# Reshaping a minibinder for a phage connector protein

Our target is the phage gp6-like head-tail connector protein from Eubacteriales.

Target sequence: MTKEKLMTRVKSLLSTVPEQTLNFACDLVIEEICNYCNLLEVPDQLLNTATLMVRGLYNSTQLGTEQMQPAVKGVSRGDTSYSFASVAEQMAQLISSGDFLTDYRVQLNAFRKMRR

Starting binder: MSIKEKIKFVELAIKYIKENVKEIEKKLEEIEKEGKDDEETRAEKRELKDRYIQNKKAIKKLKELLKKLKEKLKNQ

In silico complex, binder last:
């Protein structure tokens, strides 16, 4: 599986998400799968799983954004700026927490190799 | 997840955010070179400066996390 194949899928699935954000999320998911499965590259058979992982990673950052305080009375909603840096920070923190992989272990275990 | 793997992810995030800072700096330099002083240019400059600040704050937070992870790695 190439990153370009994954990007094609996630751009279609998450059409409102900026490409820069998807590009970074794809790198994180590919690295996580390779680390967990002890592989040099993601198998093509995991393309759909990787796509769902990117979506799950992004959606988790949106729950954190939604947990931010609602717009304060009298504050313009147009002043709320969403930046790549904030999302990228949250994605790195989520993956580093160790809980993100749990929902995908069943699918990934089928491709996990023994320690080299 | 190992501490080494966590460090890898934080370093990757810092790399991507630093690349974004470089792009913002490049755009600000181009605006200064043109020297226009109309409202559209001033608005674009304000947006770029805000994005610059947000990127720098994220890098600072991730560098602090990276320092803590590296200290944990040394103490294992």
């Amino acid at each position: 599986m190439t990153k370009e194949k994954l990007m094609t899928r996630v751009k279609s699935l998450l059409s409102t998400v900026p490409e820069q954000t998807l590009n970074f999320a794809c790198d994180l998911v590919i690295e996580e799968i390779c680390n967990y499965c002890n592989l040099l590259e993601v198998p093509d058979q995991l393309l759909n799983t990787a796509t769902l992982m990117v979506r799950g990673l992004y959606n988790s950052t949106q729950l954190g954004t939604e947990q931010m305080q609602p717009a304060v009375k009298g504050v313009s909603r147009g002043d709320t700026s969403y930046s790549f840096a904030s999302v990228a920070e949250q994605m790195a923190q989520l993956i580093s927490s160790g809980d993100f992989l749990t929902d995908y272990r069943v699918q990934l275990n089928a491709f996990r190799k023994m320690r080299r | 997840m190992s501490i080494k793997e966590k460090i890898k992810f934080v370093e990757l995030a810092i790399k991507y955010i630093k690349e974004n800072v470089k792009e913002i700096e490049k755009k600000l330099e181009e605006i200064e070179k043109e020297g226009k002083d109309d409202e559209e240019t001033r608005a674009e400059k304000r947006e770029l400066k805000d994005r610059y600040i947000q990127n720098k704050k994220a890098i600072k937070k991730l560098k602090e996390l990276l320092k803590k992870l590296k200290e944990k790695l040394k103490n294992q």

Every structure and binding effect we discuss is computed, not measured.

## Along the binder's first helix

We begin with K8R, replacing a first-helix lysine that forms a salt bridge with target E31. Carrying K8R, the binder is predicted to attach more firmly, so we keep it. Arginine rests against E31 without the bridge here, and binder L12 eases off target D27, so the contacts don't explain the gain.

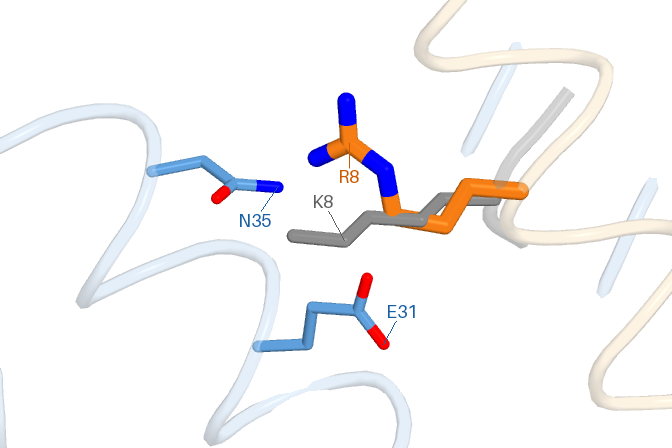
K8R beside target E31 and N35, with the old side chain gray, the new one orange and target residues blue. Throughout, dashed lines are the polar contacts of just the one model drawn; only those that persist from model to model count as bonds in the text.

Next, R8K restores lysine beside target E31, while L12I replaces a leucine grazing target F24, D27, L28 and E31. We examine predicted binding and find a large loss relative to the best design so far. No reliable binding pose emerges. This is simply the starting binder plus L12I, so isoleucine's branching near the backbone may fit poorly.

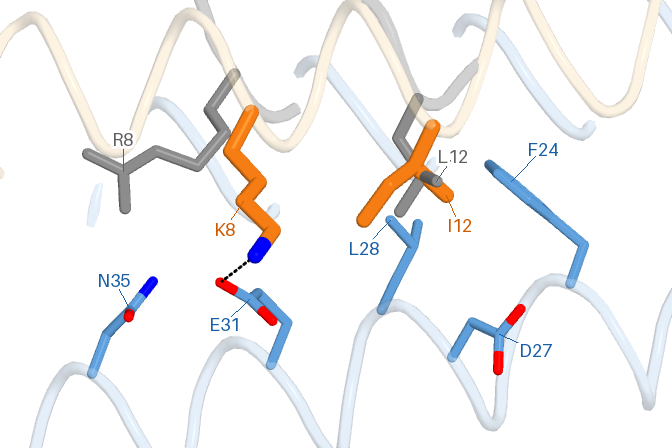
L12I and R8K with target F24, D27, L28 and E31.

Now we combine E5Q, A13L and Y16W. Binder E5 brushes target N35, A13 sits against target F24, and Y16 lies on target N23, F24 and F84 while hydrogen-bonding to K3 and D27. So, this variant versus the best design so far: it is predicted to bind far more weakly. Its placement is uncertain. Two larger side chains may crowd target F24, but we can't single one out.

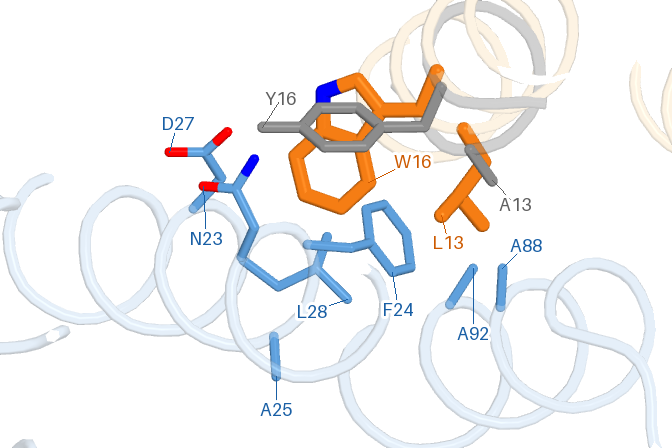
Y16W and A13L laid onto the earlier design's pose, near target N23, F24, D27 and L28.

## Around the edges of the interface

Consider M1Q, V21A and Q54E. The binder's terminal M1 touches target S96, V21 in the first helix has no lasting contact, and Q54 in the second skims target S83 and A85. By the model's reckoning, this is a stronger binder, and all three replacements stay. E54 settles against target S83, while Q1 and A21 have no steady partner. That closer contact may help, though its effect isn't isolated.

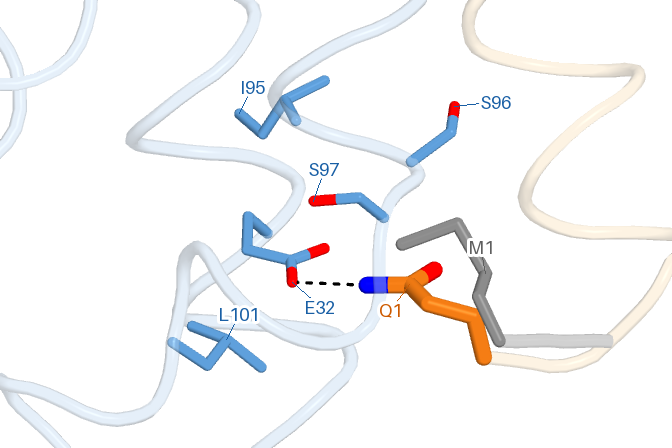
M1Q near target E32, I95 and S96.

Then come N20H, E47D and R51P. Binder N20 hydrogen-bonds to target Q20 and touches F84. In the second helix, E47 grazes target T80, while R51 contacts it and bonds to the target backbone at D79. With these replacements, the modelled association seems to deteriorate. H20 keeps its neighbours without the hydrogen bond, and D47 and P51 disengage. Lost bonds could be responsible, as could proline's tendency to disrupt helices.

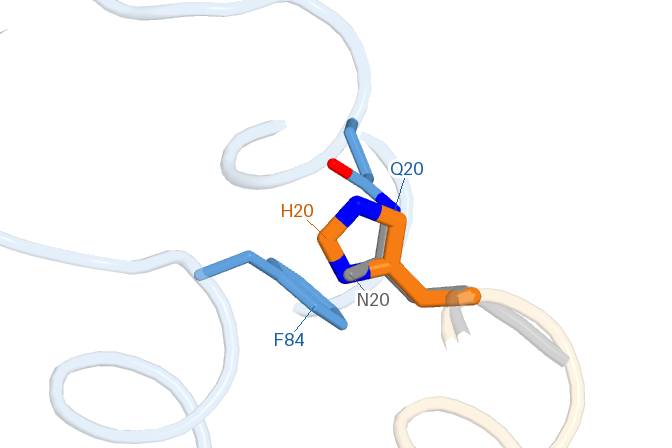
N20H beside target Q20 and F84.

## The early turns of the first helix

F9V shrinks a binder side chain lying against target L28, E31, E32, I95 and S96. Carrying it, the binder is expected to attach more firmly, and valine stays. V9 meets target A92 and I95, and binder K6 gains a hydrogen bond to the backbone of target S96. Perhaps the smaller hydrophobic group lets the helix seat better.

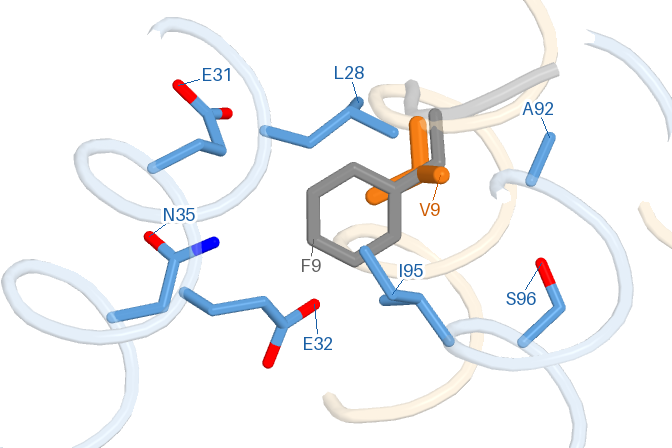
F9V among target L28, E31, E32, A92, I95 and S96.

E5S shortens the glutamate resting on target N35. When we examine computed binding, the result is rough parity, so we retain glutamate. Serine keeps the contact and adds a hydrogen bond to N35, which may merely replace one with water.

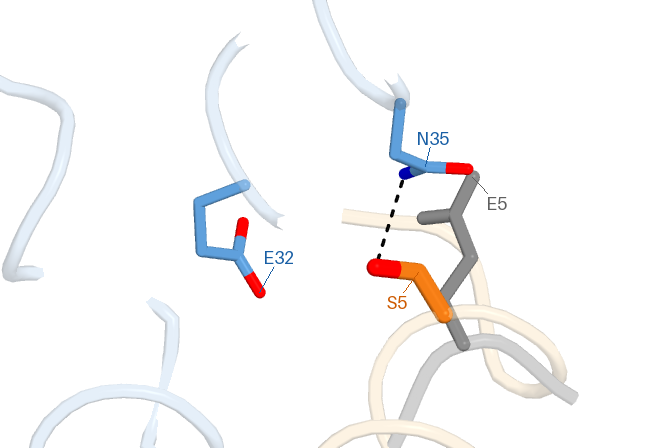
E5S beside target E32 and N35.

E5K reverses the charge at that same contact with target N35. Against the best design so far, this variant is predicted to bind much more weakly. Yet lysine still touches N35 and forms a salt bridge with target E32, leaving the loss unexplained.

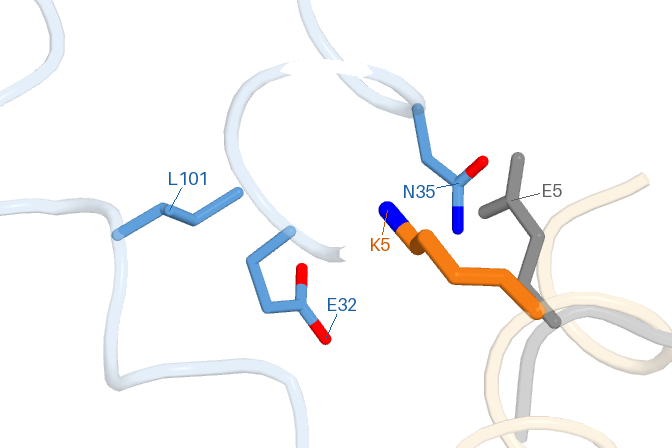
E5K with target E32, N35 and L101.

## Across both helices

In the second helix, K61N replaces a lysine leaning on target E89. By the model's reckoning, this binder is about as good as the best design so far, and lysine stays. Asparagine touches and hydrogen-bonds to E89, plausibly trading one polar attraction for another.

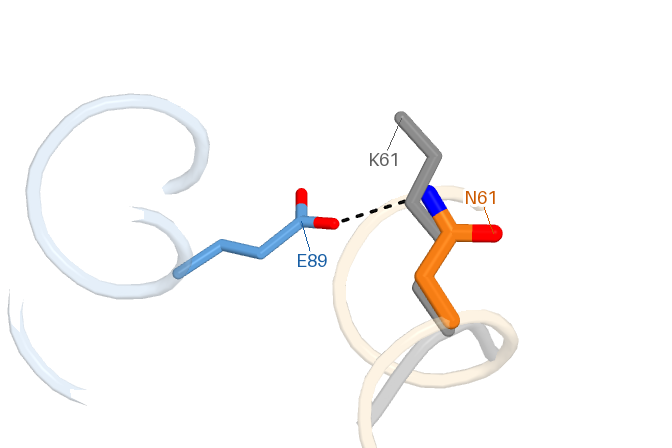
K61N beside target E89.

Earlier in that helix, E47A trims a glutamate that only brushes target D79 and T80. With it, the predicted association seems to hold, and we leave the replacement behind. Alanine has no steady contact, while binder R51 settles against T80. The glutamate apparently contributes little.

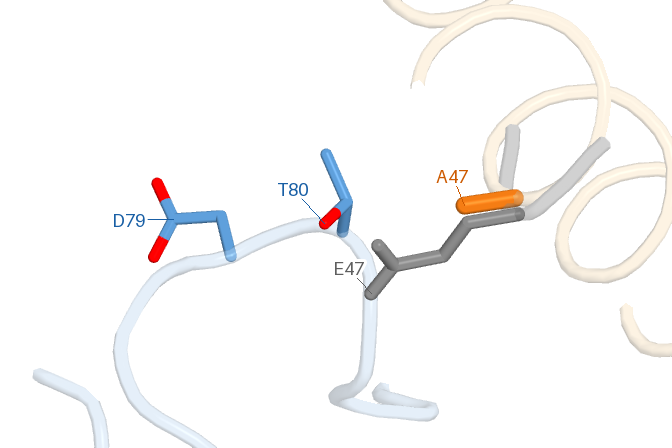
E47A near target D79 and T80.

Back in the first helix, Y16F removes the hydroxyl from a tyrosine that hydrogen-bonds to target D27 and lies against target F24 and F84. Carrying Y16F, the binder is predicted to attach far less firmly. The ring keeps both aromatic neighbours, which points to the missing hydrogen bond as the cost.

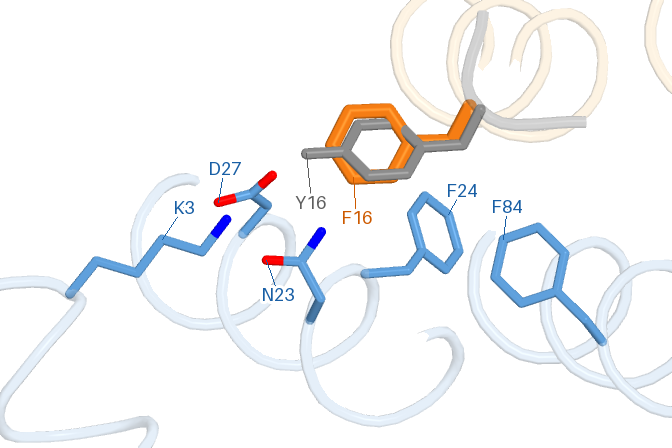
Y16F with target K3, N23, F24, D27 and F84.

One turn along, N20M replaces the asparagine that bonds to target Q20 and touches F84. We examine modelled binding and find a large loss. Methionine reaches both residues but, like histidine earlier, makes no hydrogen bond. Filling this space is apparently not enough.

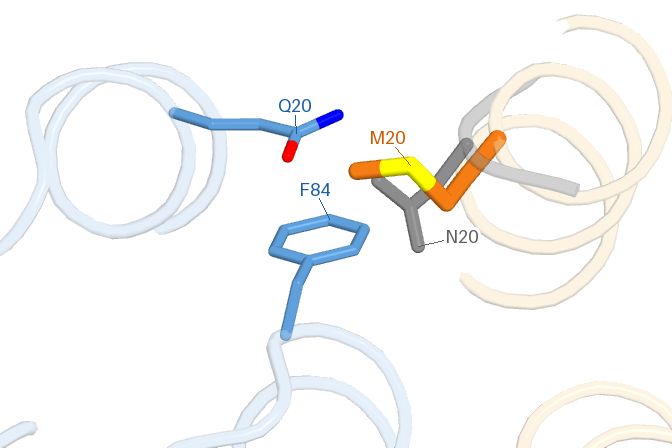
N20M beside target Q20 and F84.

## Around target A85

A58V enlarges a second-helix alanine facing target A85 and E89. So, A58V versus the best design so far: the variant is predicted to bind tighter, and we carry it forward. Valine keeps both partners, perhaps filling the gap better. Elsewhere, binder Y16 gains a hydrogen bond to target K3 and contact with N23 and D27. Meanwhile, binder K6 loses its bond to target S96, and V9 and N55 ease off target I95 and A85 respectively, so a wider adjustment may matter too.

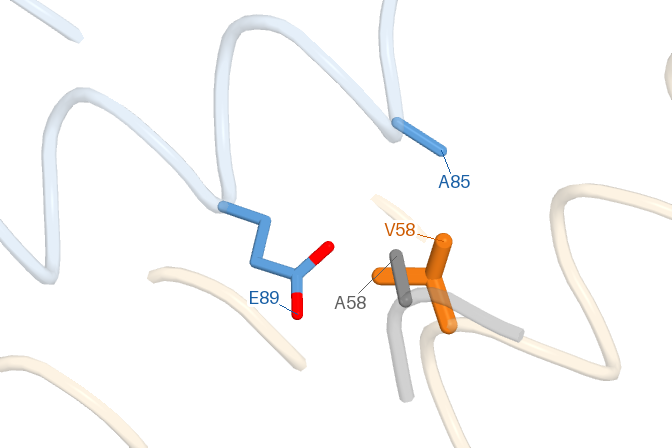
A58V beside target A85 and E89.

Now take I17L with K61I. Binder I17, in the first helix, nestles against target F84, A85 and A88, and K61 currently forms a salt bridge with target E89. By the model's reckoning, this is a much weaker binder. L17 loses target A88, I61 only grazes E89, and binder N20 loosens against target Q20, although binder L12 gains target L28. Altered shape, lost charge pairing or both could account for it.

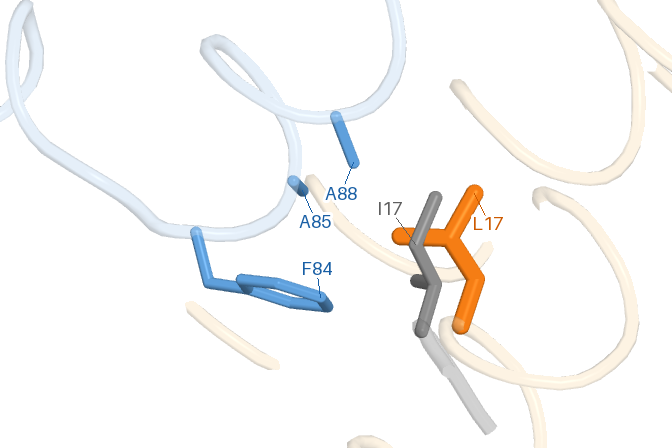
I17L with target F84, A85 and A88.

N55L replaces a second-helix asparagine that just reaches target A85. With it, the computed association seems to deteriorate sharply. The binder can't be placed with confidence, and that faint original contact offers no explanation.

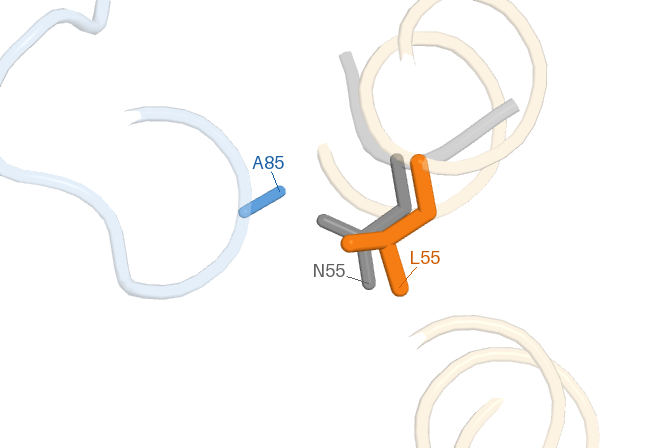
N55L near target A85.

## Beside target E31, E32 and N35

We pair E5F, at the contact with target N35, with V58T, facing target A85 and E89. Carrying both, the binder is expected to attach more firmly, and we keep them. F5 spreads across target E31, E32, N35 and I95, while T58 retains valine's partners. Binder Q1 now bonds to target N35 and touches G98, and R51 meets target S83. The ring's broader coverage is a plausible reason, but threonine may contribute.

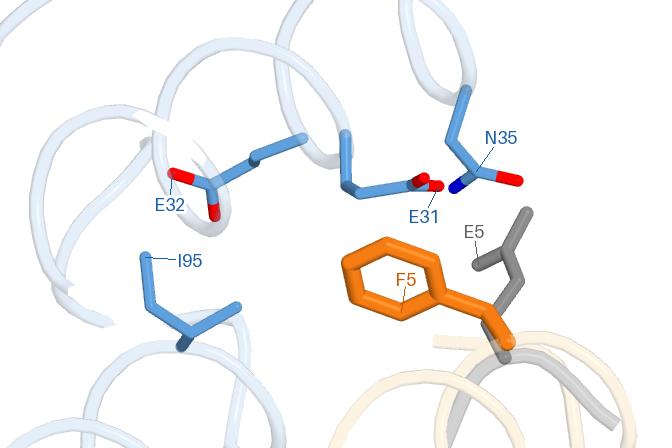
E5F among target E31, E32, N35 and I95.

F5E takes that ring off target E31, E32, N35 and I95, while N20K replaces the asparagine bonded to target Q20 beside F84. We examine predicted binding and find a large loss relative to the best design so far. There is no trustworthy pose to inspect. Earlier designs tolerate E5, which casts suspicion on K20 without isolating it.

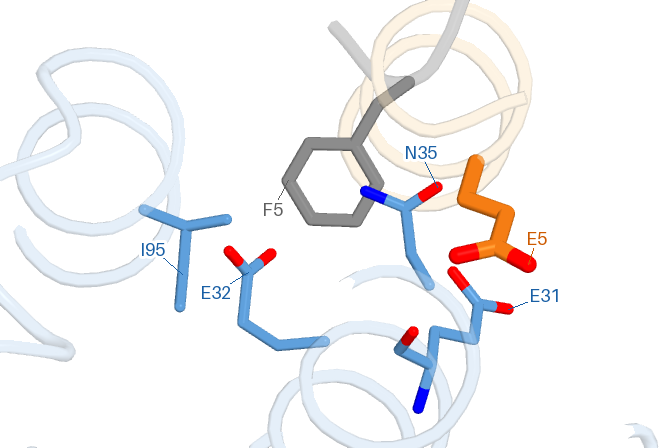
F5E among target E31, E32, N35 and I95.

## The whole interface

The best design overall carries M1Q, E5F, K8R, F9V, V21A, Q54E and A58T. Its interface is modelled with confidence, and it is predicted to bind far better than the starting binder.

Final sequence: QSIKFKIRVVELAIKYIKENAKEIEKKLEEIEKEGKDDEETRAEKRELKDRYIENKKTIKKLKELLKKLKEKLKNQ

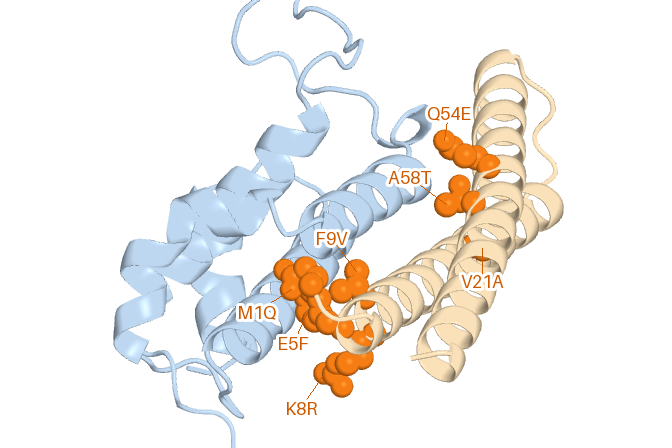
The final complex, with the target pale blue, the binder pale orange and side chains that differ from the start as orange spheres.

So what does this target want? Around its F24 and F84, the predictions favor close packing joined to specific hydrogen bonds: binder Y16 reaching target D27 and K3, and binder N20 reaching target Q20. Beside them sit the binder's small A13 and hydrophobic L12 and I17, though we see these changed only in combinations.

Earlier in that helix, they favor a compact valine at 9 and arginine at 8, which forms a salt bridge with target E31 in the final model. On the second helix, they favor a small branched residue at 58 against target A85, and lysine or asparagine at 61 facing target E89. Binder F5, Q1 and E54 add contacts, but each arrives alongside other replacements.

The predictions argue against removing the hydrogen-bonding groups at binder positions 16 and 20, against lysine at 5 or leucine at 55, and, less certainly, against extra bulk at 13 and 16 or proline at 51. And as position 5 shows us, a new hydrogen bond or salt bridge alone doesn't guarantee better predicted binding.